# A nanobody against a DUF3253 domain-containing protein

The target, a DUF3253 domain-containing protein from Actinomycetes: MVTVRPGLEAALREQVLRLAHERGPTKTLCPSEAAGAVDPDRRRELTRVAREVACTLADEGIVVVTQGGVVVDGRTATGPVRVRLCP

The starting nanobody, numbered sequentially along its chain: QVQLQESGGGLEQAGDSLRLSCAASGLTSGLYYDGWFRQAPGKEREFVAYINSKGGNTYYTNSVKGRFTISRDNAKNTVYLQMNSLKPEDTAVYYCARIGIGRRLRRAESYDYWGQGTQVTVSS

Predicted starting complex, target first:
């Protein structure tokens, strides 16, 4: 489990939400984009946290996590994922 | 504070068209959504459509898809619902509402600001 300050997690949630809503339910974002928006010097580290944030948002019914256009459980899927707004 | 006011409701016959307007006053910063909901007698308020603040990212409930179009004119701070091919089942009080991001867009309970409603009645 990666431990980050609560302020960073909240900032990552804000960026995932912003990107998802800007792109709408037909376009996706990568968690690394949210990570880069918060701190590009820590992109690799924060991408893991952004993915966890996206999974929490998926639990809440706000987004879905996908691979190859297929909805997956972002916690168990291996390899890169995409995120999109759940309409 | 944001205030919303619907207008354009009335009595129509099945097959007719009607355009509702939702005039907004006050400022909302950032990205947000405006939505239309409706409530028929004896029923719960149900989602009809939403549109984001930039005019894209629209979504419609299945029973109105292809017949209703949501749009906005940001110069007038107004959202519209064009209702074509009206059916008696569309009879309801129509409400516009505004929500910020971070909550589910089709749940009426999530919306922060509501208009007073406008009655639409469709006779056969």
């Amino acid at each position: 489990m990666v431990t980050v300050r609560p302020g960073l997690e909240a900032a990552l949630r804000e960026q995932v939400l912003r990107l998802a809503h800007e792109r709408g339910p037909t376009k996706t974002l990568c968690p690394s984009e949210a990570a880069g928006a918060v701190d590009p010097d820590r992109r690799r580290e924060l991408t893991r946290v952004a993915r966890e944030v996206a999974c929490t948002l998926a639990d809440e019914g706000i987004v879905v996590v996908t691979q190859g256009g297929v909805v997956v459980d972002g916690r168990t899927a291996t390899g890169p994922v995409r995120v999109r707004l759940c309409p | 504070q944001v205030q919303l006011q619907e207008s354009g409701g009335g009595l129509e016959q099945a097959g007719d068209s009607l355009r509702l307007s939702c005039a907004a006053s006050g400022l909302t910063s950032g990205l947000y959504y405006d939505g239309w909901f409706r409530q028929a007698p004896g029923k719960e308020r149900e989602f009809v459509a939403y549109i984001n603040s930039k005019g894209g990212n629209t979504y419609y409930t299945n029973s109105v898809k292809g017949r209703f179009t949501i749009s906005r004119d940001n110069a007038k701070n107004t959202v519209y619902l064009q209702m074509n091919s009206l059916k008696p089942e569309d009879t309801a009080v129509y409400y516009c509402a505004r929500i910020g991001i971070g909550r589910r867009l089709r749940r009426a309970e999530s919306y922060d600001y509501w208009g007073q409603g406008t009655q639409v009645t469709v006779s056969s």

Every structure and binding effect described here was computed, and none was measured.

## CDR3 at the target's helix and C-terminus

The first round changed the binder's arginine 106 to glycine. This CDR3 arginine had rested against the target's last residue, Pro87, and hydrogen-bonded to its backbone. The modelled interaction got weaker, and no reliable pose emerged. Glycine has no side chain, so it probably replaced neither contact.

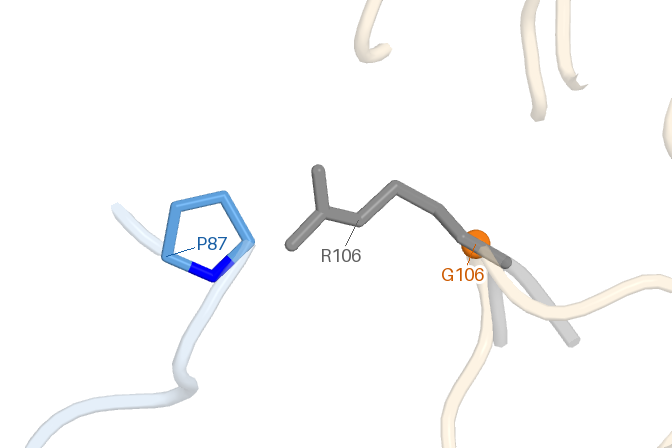
Arginine 106 to glycine near target Pro87, with the old side chain gray, the new one orange and the target's residues blue. Each close-up shows one of several predicted models, with close polar atoms joined by dashes; the description keeps to bonds found in a majority of the models.

Next we took isoleucine 101 to valine, at a CDR3 position that lay against Leu17 and His21 on a target helix. Predicted binding fell sharply, and the binder could not be placed with confidence. Valine is just one carbon smaller, which suggests that this spot needed isoleucine's full reach.

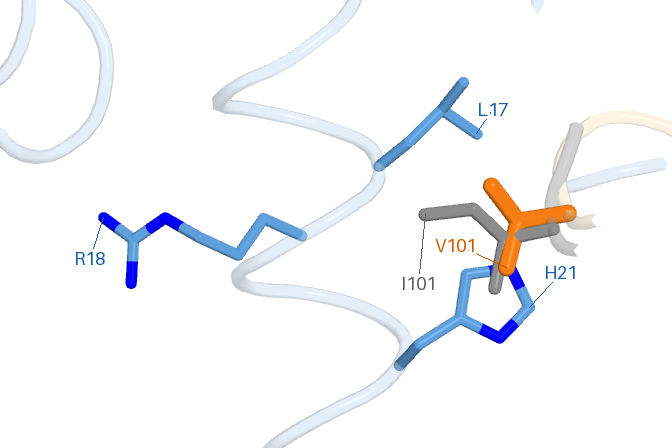
Isoleucine 101 to valine, beside target Leu17, Arg18 and His21.

Round three combined isoleucine 101 to phenylalanine with arginine 106 to asparagine, altering the contacts with both the target's helix and its Pro87. The result was a much weaker modelled interaction with no trustworthy pose. The ring may have fitted poorly, or asparagine may have been too short; the pair cannot tell us which.

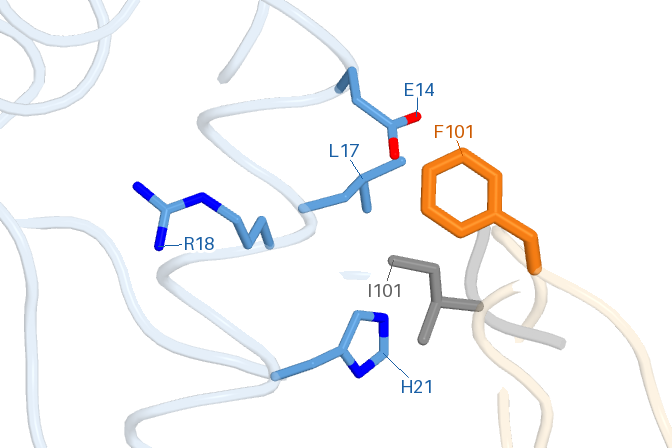
Isoleucine 101 to phenylalanine, with target Glu14, Leu17, Arg18 and His21.

## Three loops around target His21 and Pro87

In round four we changed tyrosine 33 to methionine and tyrosine 59 to lysine. The first, in CDR1, had touched and hydrogen-bonded to target His21; the second, in CDR2, had leaned on target Pro87. The modelled interaction weakened greatly, and the pose became uncertain. Aromatic rings often sit well against histidine and proline, and either loss could have mattered.

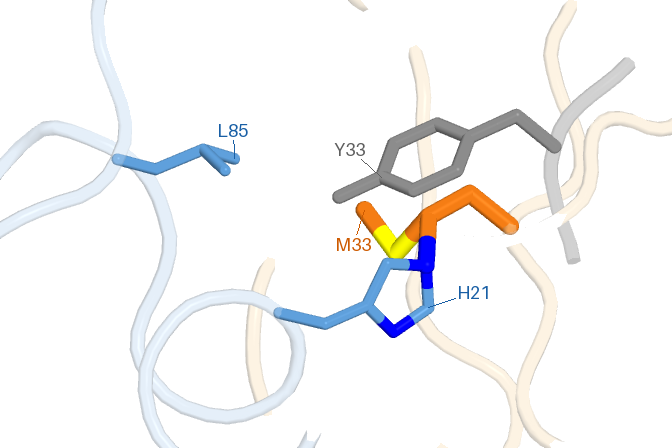
Tyrosine 33 to methionine, near target His21 and Leu85.

Then came isoleucine 101 to aspartate, with leucine 105 to lysine, a CDR3 position that had only grazed target His21. Predicted binding was far weaker, with no dependable placement. A charge beside the target's Leu17 would plausibly be costly, although the lysine may have contributed.

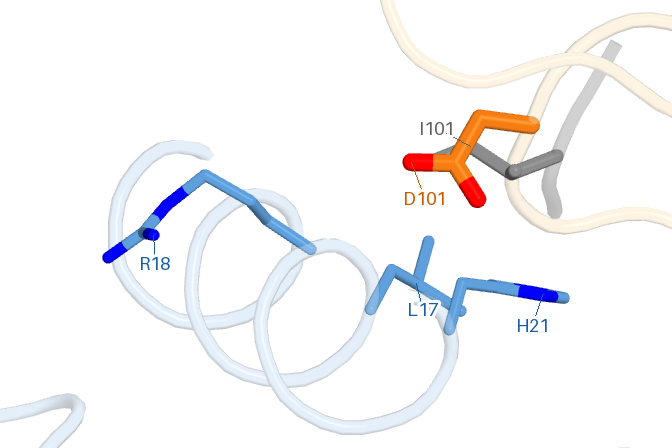
Isoleucine 101 to aspartate, laid onto the earlier pose, with target Leu17, Arg18 and His21.

Round six paired asparagine 52 to serine with isoleucine 101 to alanine. The CDR2 asparagine had brushed target His21, while the isoleucine had covered both His21 and Leu17. This gave a far weaker modelled interaction and no settled pose. The valine result makes alanine's small size a likely cause, without clearing the serine.

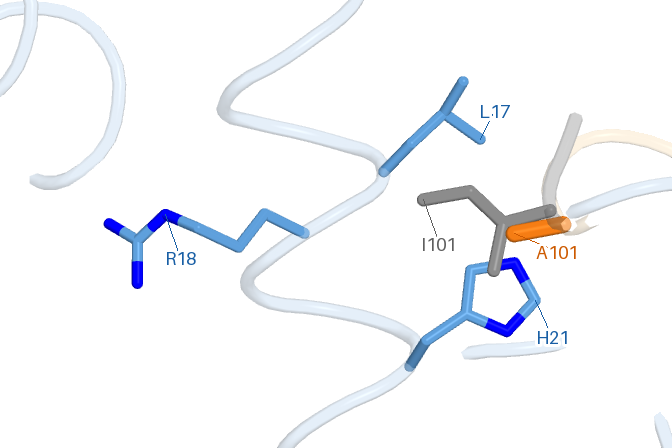
Isoleucine 101 to alanine, beside target Leu17, Arg18 and His21.

Round seven tried tyrosine 59 to phenylalanine, removing the hydroxyl from the ring on target Pro87. The modelled interaction stayed about the same, so we kept the starting sequence as the working design. Phenylalanine still lay against the proline, suggesting that the ring supplied the useful contact.

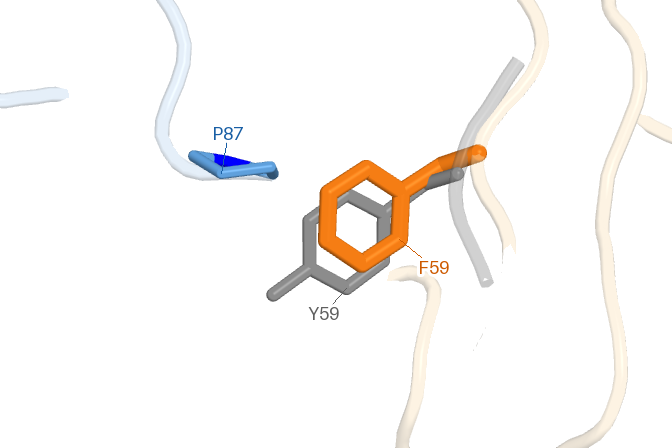
Tyrosine 59 to phenylalanine, next to target Pro87.

In round eight we changed tyrosine 33 to asparagine, replacing a ring that touched and hydrogen-bonded to target His21. The modelled interaction got stronger, and this became the working design.

Asparagine itself only skimmed target His21 and Glu22, but the pose shifted. The binder's Tyr50 and Asn52 gained hydrogen bonds to the backbones of His21 and Glu22, respectively, and Asn52 also nestled against Glu22. Binder Leu31 lost its contact with His21, and Arg106 its bond to Pro87. The benefit probably came from this reseating.

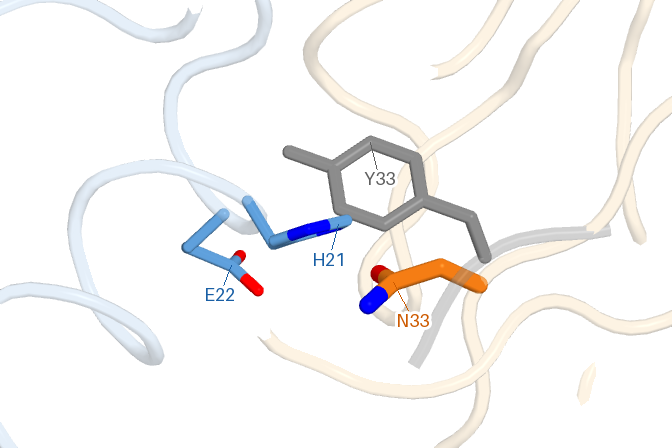
Tyrosine 33 to asparagine, with the old binder laid onto the new pose, near target His21 and Glu22.

## CDR2, CDR3 and the target's loops

Round nine made asparagine 57 to isoleucine and leucine 105 to isoleucine. In the working design, Asn57 hydrogen-bonded to the target's Glu22 backbone and Lys27, and touched Arg23 and Lys27. The binder's Leu105 now sat against target Pro25, Leu85 and Pro87. Predicted binding dropped steeply, leaving no credible pose. Isoleucine's side chain cannot hydrogen-bond, and it branches earlier than leucine's, so either mutation could have spoiled the fit.

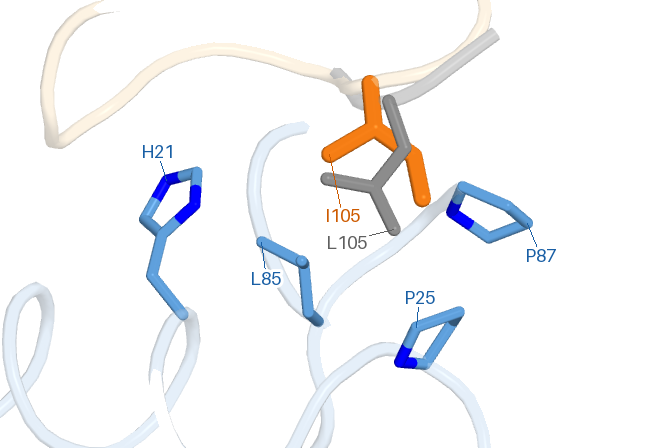
Leucine 105 to isoleucine, among target His21, Pro25, Leu85 and Pro87.

We next tried arginine 104 to glutamine, where the CDR3 arginine touched target Cys86 and hydrogen-bonded to the Pro87 backbone. This single mutation made the modelled interaction much weaker and the placement unreliable. Arginine's length or its positive charge probably suited that end of the target chain.

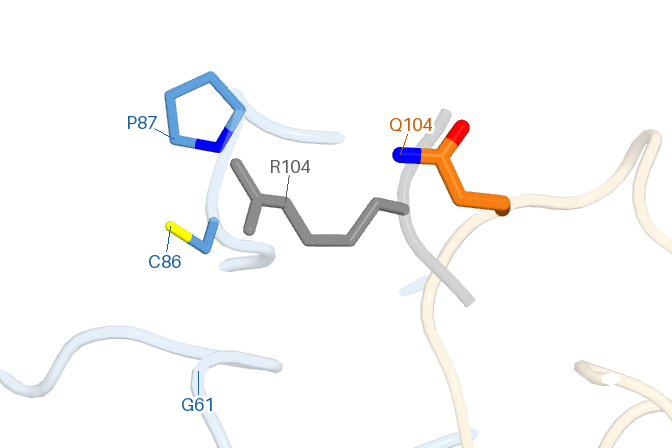
Arginine 104 to glutamine, near target Gly61, Cys86 and Pro87.

Round eleven brought tyrosine 50 to tryptophan and arginine 103 to lysine. The tyrosine had hydrogen-bonded to the backbone of target His21, and the arginine had bonded to His21 through its own backbone. The modelled interaction strengthened, and both mutations entered the working design.

Trp50 lay against target His21 and Gly24, Lys103 kept the backbone bond, and binder Ile99 lost contact with His21. The broader ring may have covered the target better, but neither mutation was tested alone.

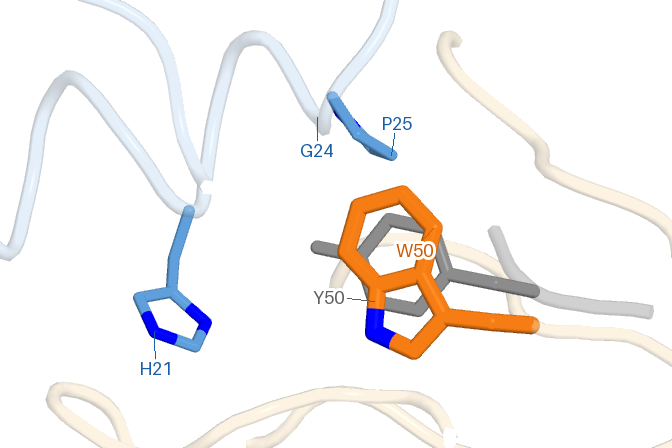
Tyrosine 50 to tryptophan, with target His21, Gly24 and Pro25.

## The target's helix and the loop after it

In round twelve we changed glycine 100 to asparagine and isoleucine 101 to glutamate. The glycine had lightly touched target His21, and the isoleucine still met Leu17 and His21. A much weaker modelled interaction followed, without a convincing pose. Charge at a hydrophobic contact was one possible cause, and losing glycine's flexibility was another.

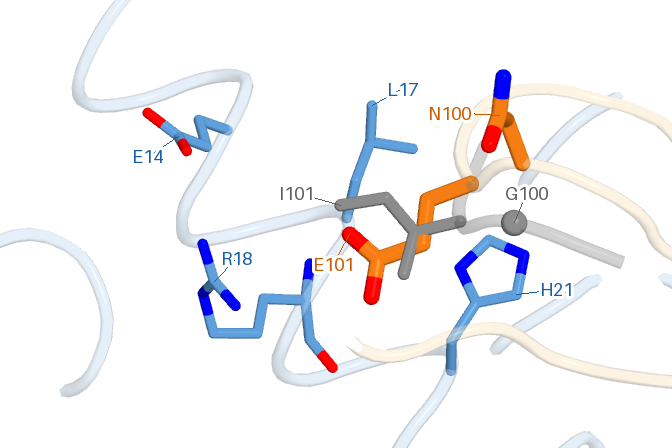
Isoleucine 101 to glutamate and glycine 100 to asparagine, with target Glu14, Leu17, Arg18 and His21.

Round thirteen combined asparagine 57 to aspartate with lysine 103 to serine. The asparagine had bonded to target Lys27 and the Glu22 backbone, and the lysine's backbone to His21. Predicted binding weakened severely, and the pose was unresolved. Aspartate cannot donate a side-chain hydrogen bond to a backbone carbonyl as asparagine can, though the serine may also have unsettled CDR3.

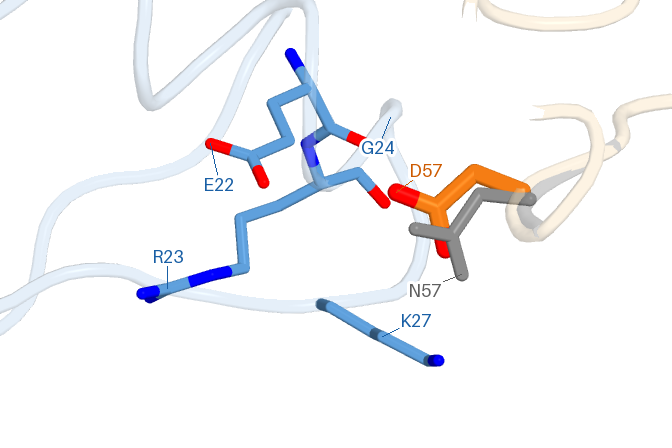
Asparagine 57 to aspartate, laid onto the earlier pose, with target Glu22, Arg23, Gly24 and Lys27.

Then we tried asparagine 33 to threonine, at a faint contact with target His21, and isoleucine 101 to tyrosine, over Leu17 and His21. The modelled interaction came out weaker, so the working design stood.

Thr33 still just grazed His21, while Tyr101 kept Leu17 but lost His21. The pose shifted: binder Trp50 traded target His21 and Gly24 for Pro25 and Leu85, Asn57 gained a bond to the His21 backbone, and Asn52 lost its bond to Glu22. Tyrosine may have fitted the helix less well, although threonine's share is unknown.

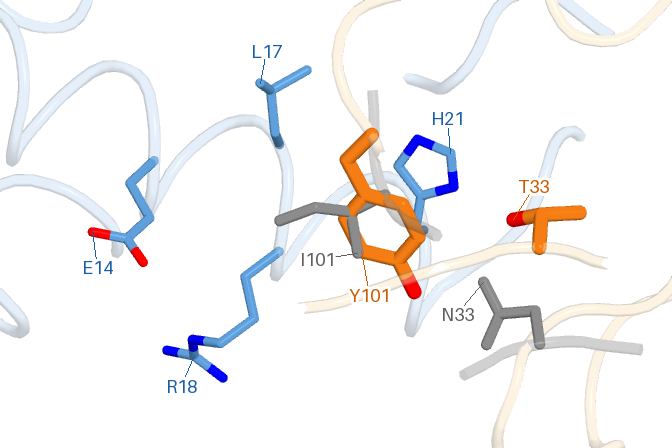
Isoleucine 101 to tyrosine and asparagine 33 to threonine, with target Glu14, Leu17, Arg18 and His21.

Round fifteen changed asparagine 33 to tyrosine, its original identity, and serine 53 to aspartate. The asparagine had hardly met target His21, and the CDR2 serine had no steady target contact. The modelled interaction became much stronger, and we carried both mutations forward.

Tyr33 now rested against target His21 and Leu85, and Asp53 hydrogen-bonded to His21. As the pose shifted, binder Leu31 regained His21 and the Tyr32 backbone bonded to it. Trp50 left His21 and Gly24 for Pro25, and Asn52 lost its bond to Glu22. Enclosing the histidine more fully probably helped. Since removing Tyr33 had helped earlier, its value may have depended on its new neighbours, but this round did not separate the two mutations.

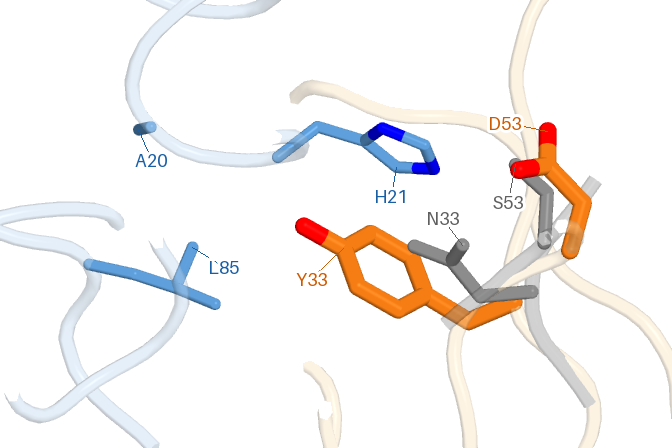
Asparagine 33 to tyrosine and serine 53 to aspartate, with the old binder laid onto the new pose, near target Ala20, His21 and Leu85.

## Target Pro87

Round sixteen made tyrosine 59 to isoleucine and arginine 106 to tyrosine. Both old residues had touched target Pro87, and the arginine had also bonded to its backbone. The modelled interaction got far weaker, and no pose could be trusted. Losing the ring at 59, the arginine at 106, or both probably loosened the hold on the proline.

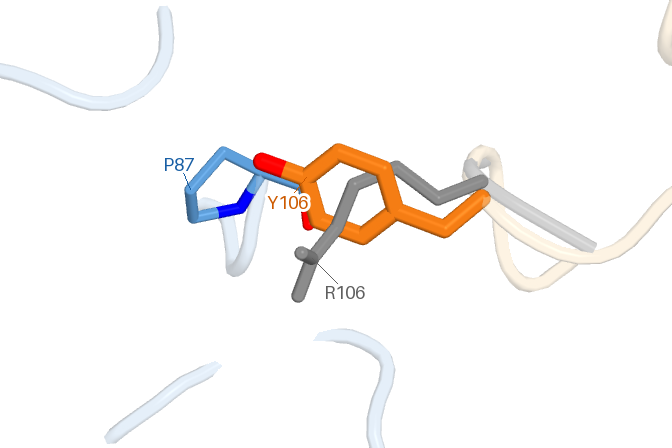
Arginine 106 to tyrosine, laid onto the earlier pose, beside target Pro87.

## The whole interface

The best design came from round fifteen, with a confidently modelled interface and much stronger predicted binding than the start. Its net mutations were tyrosine 50 to tryptophan, serine 53 to aspartate and arginine 103 to lysine.

Its sequence was: QVQLQESGGGLEQAGDSLRLSCAASGLTSGLYYDGWFRQAPGKEREFVAWINDKGGNTYYTNSVKGRFTISRDNAKNTVYLQMNSLKPEDTAVYYCARIGIGKRLRRAESYDYWGQGTQVTVSS

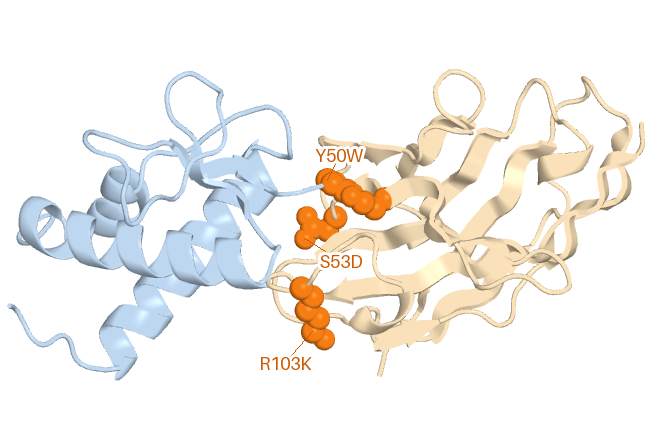
The final complex, with the target pale blue, the binder pale orange and side chains that differ from the start as orange spheres.

The predictions favored surrounding target His21 with nonpolar contacts from binder Leu31, Tyr33 and Ile101, and with hydrogen bonds from Asp53 and the Tyr32 backbone. Small amides at binder positions 52 and 57 suited the target's backbone around His21 and Glu22. The best residue at 33 appeared to depend on the pose.

On the target's Pro25, Leu85 and Pro87, they favored hydrophobic cover from Trp50, Leu105 and an aromatic ring at 59, where tyrosine and phenylalanine did about equally well. They also favored arginines at 104 and 106, which ended up against target Gly61 and Pro87.

What they disfavored was shortening either arginine or replacing Ile101. Every design with a smaller, aromatic or acidic residue at 101 had weaker predicted binding, though only valine was tested alone. Replacing Asn57 or Leu105, or removing the ring at 59, also looked risky, on the less direct evidence of paired mutations.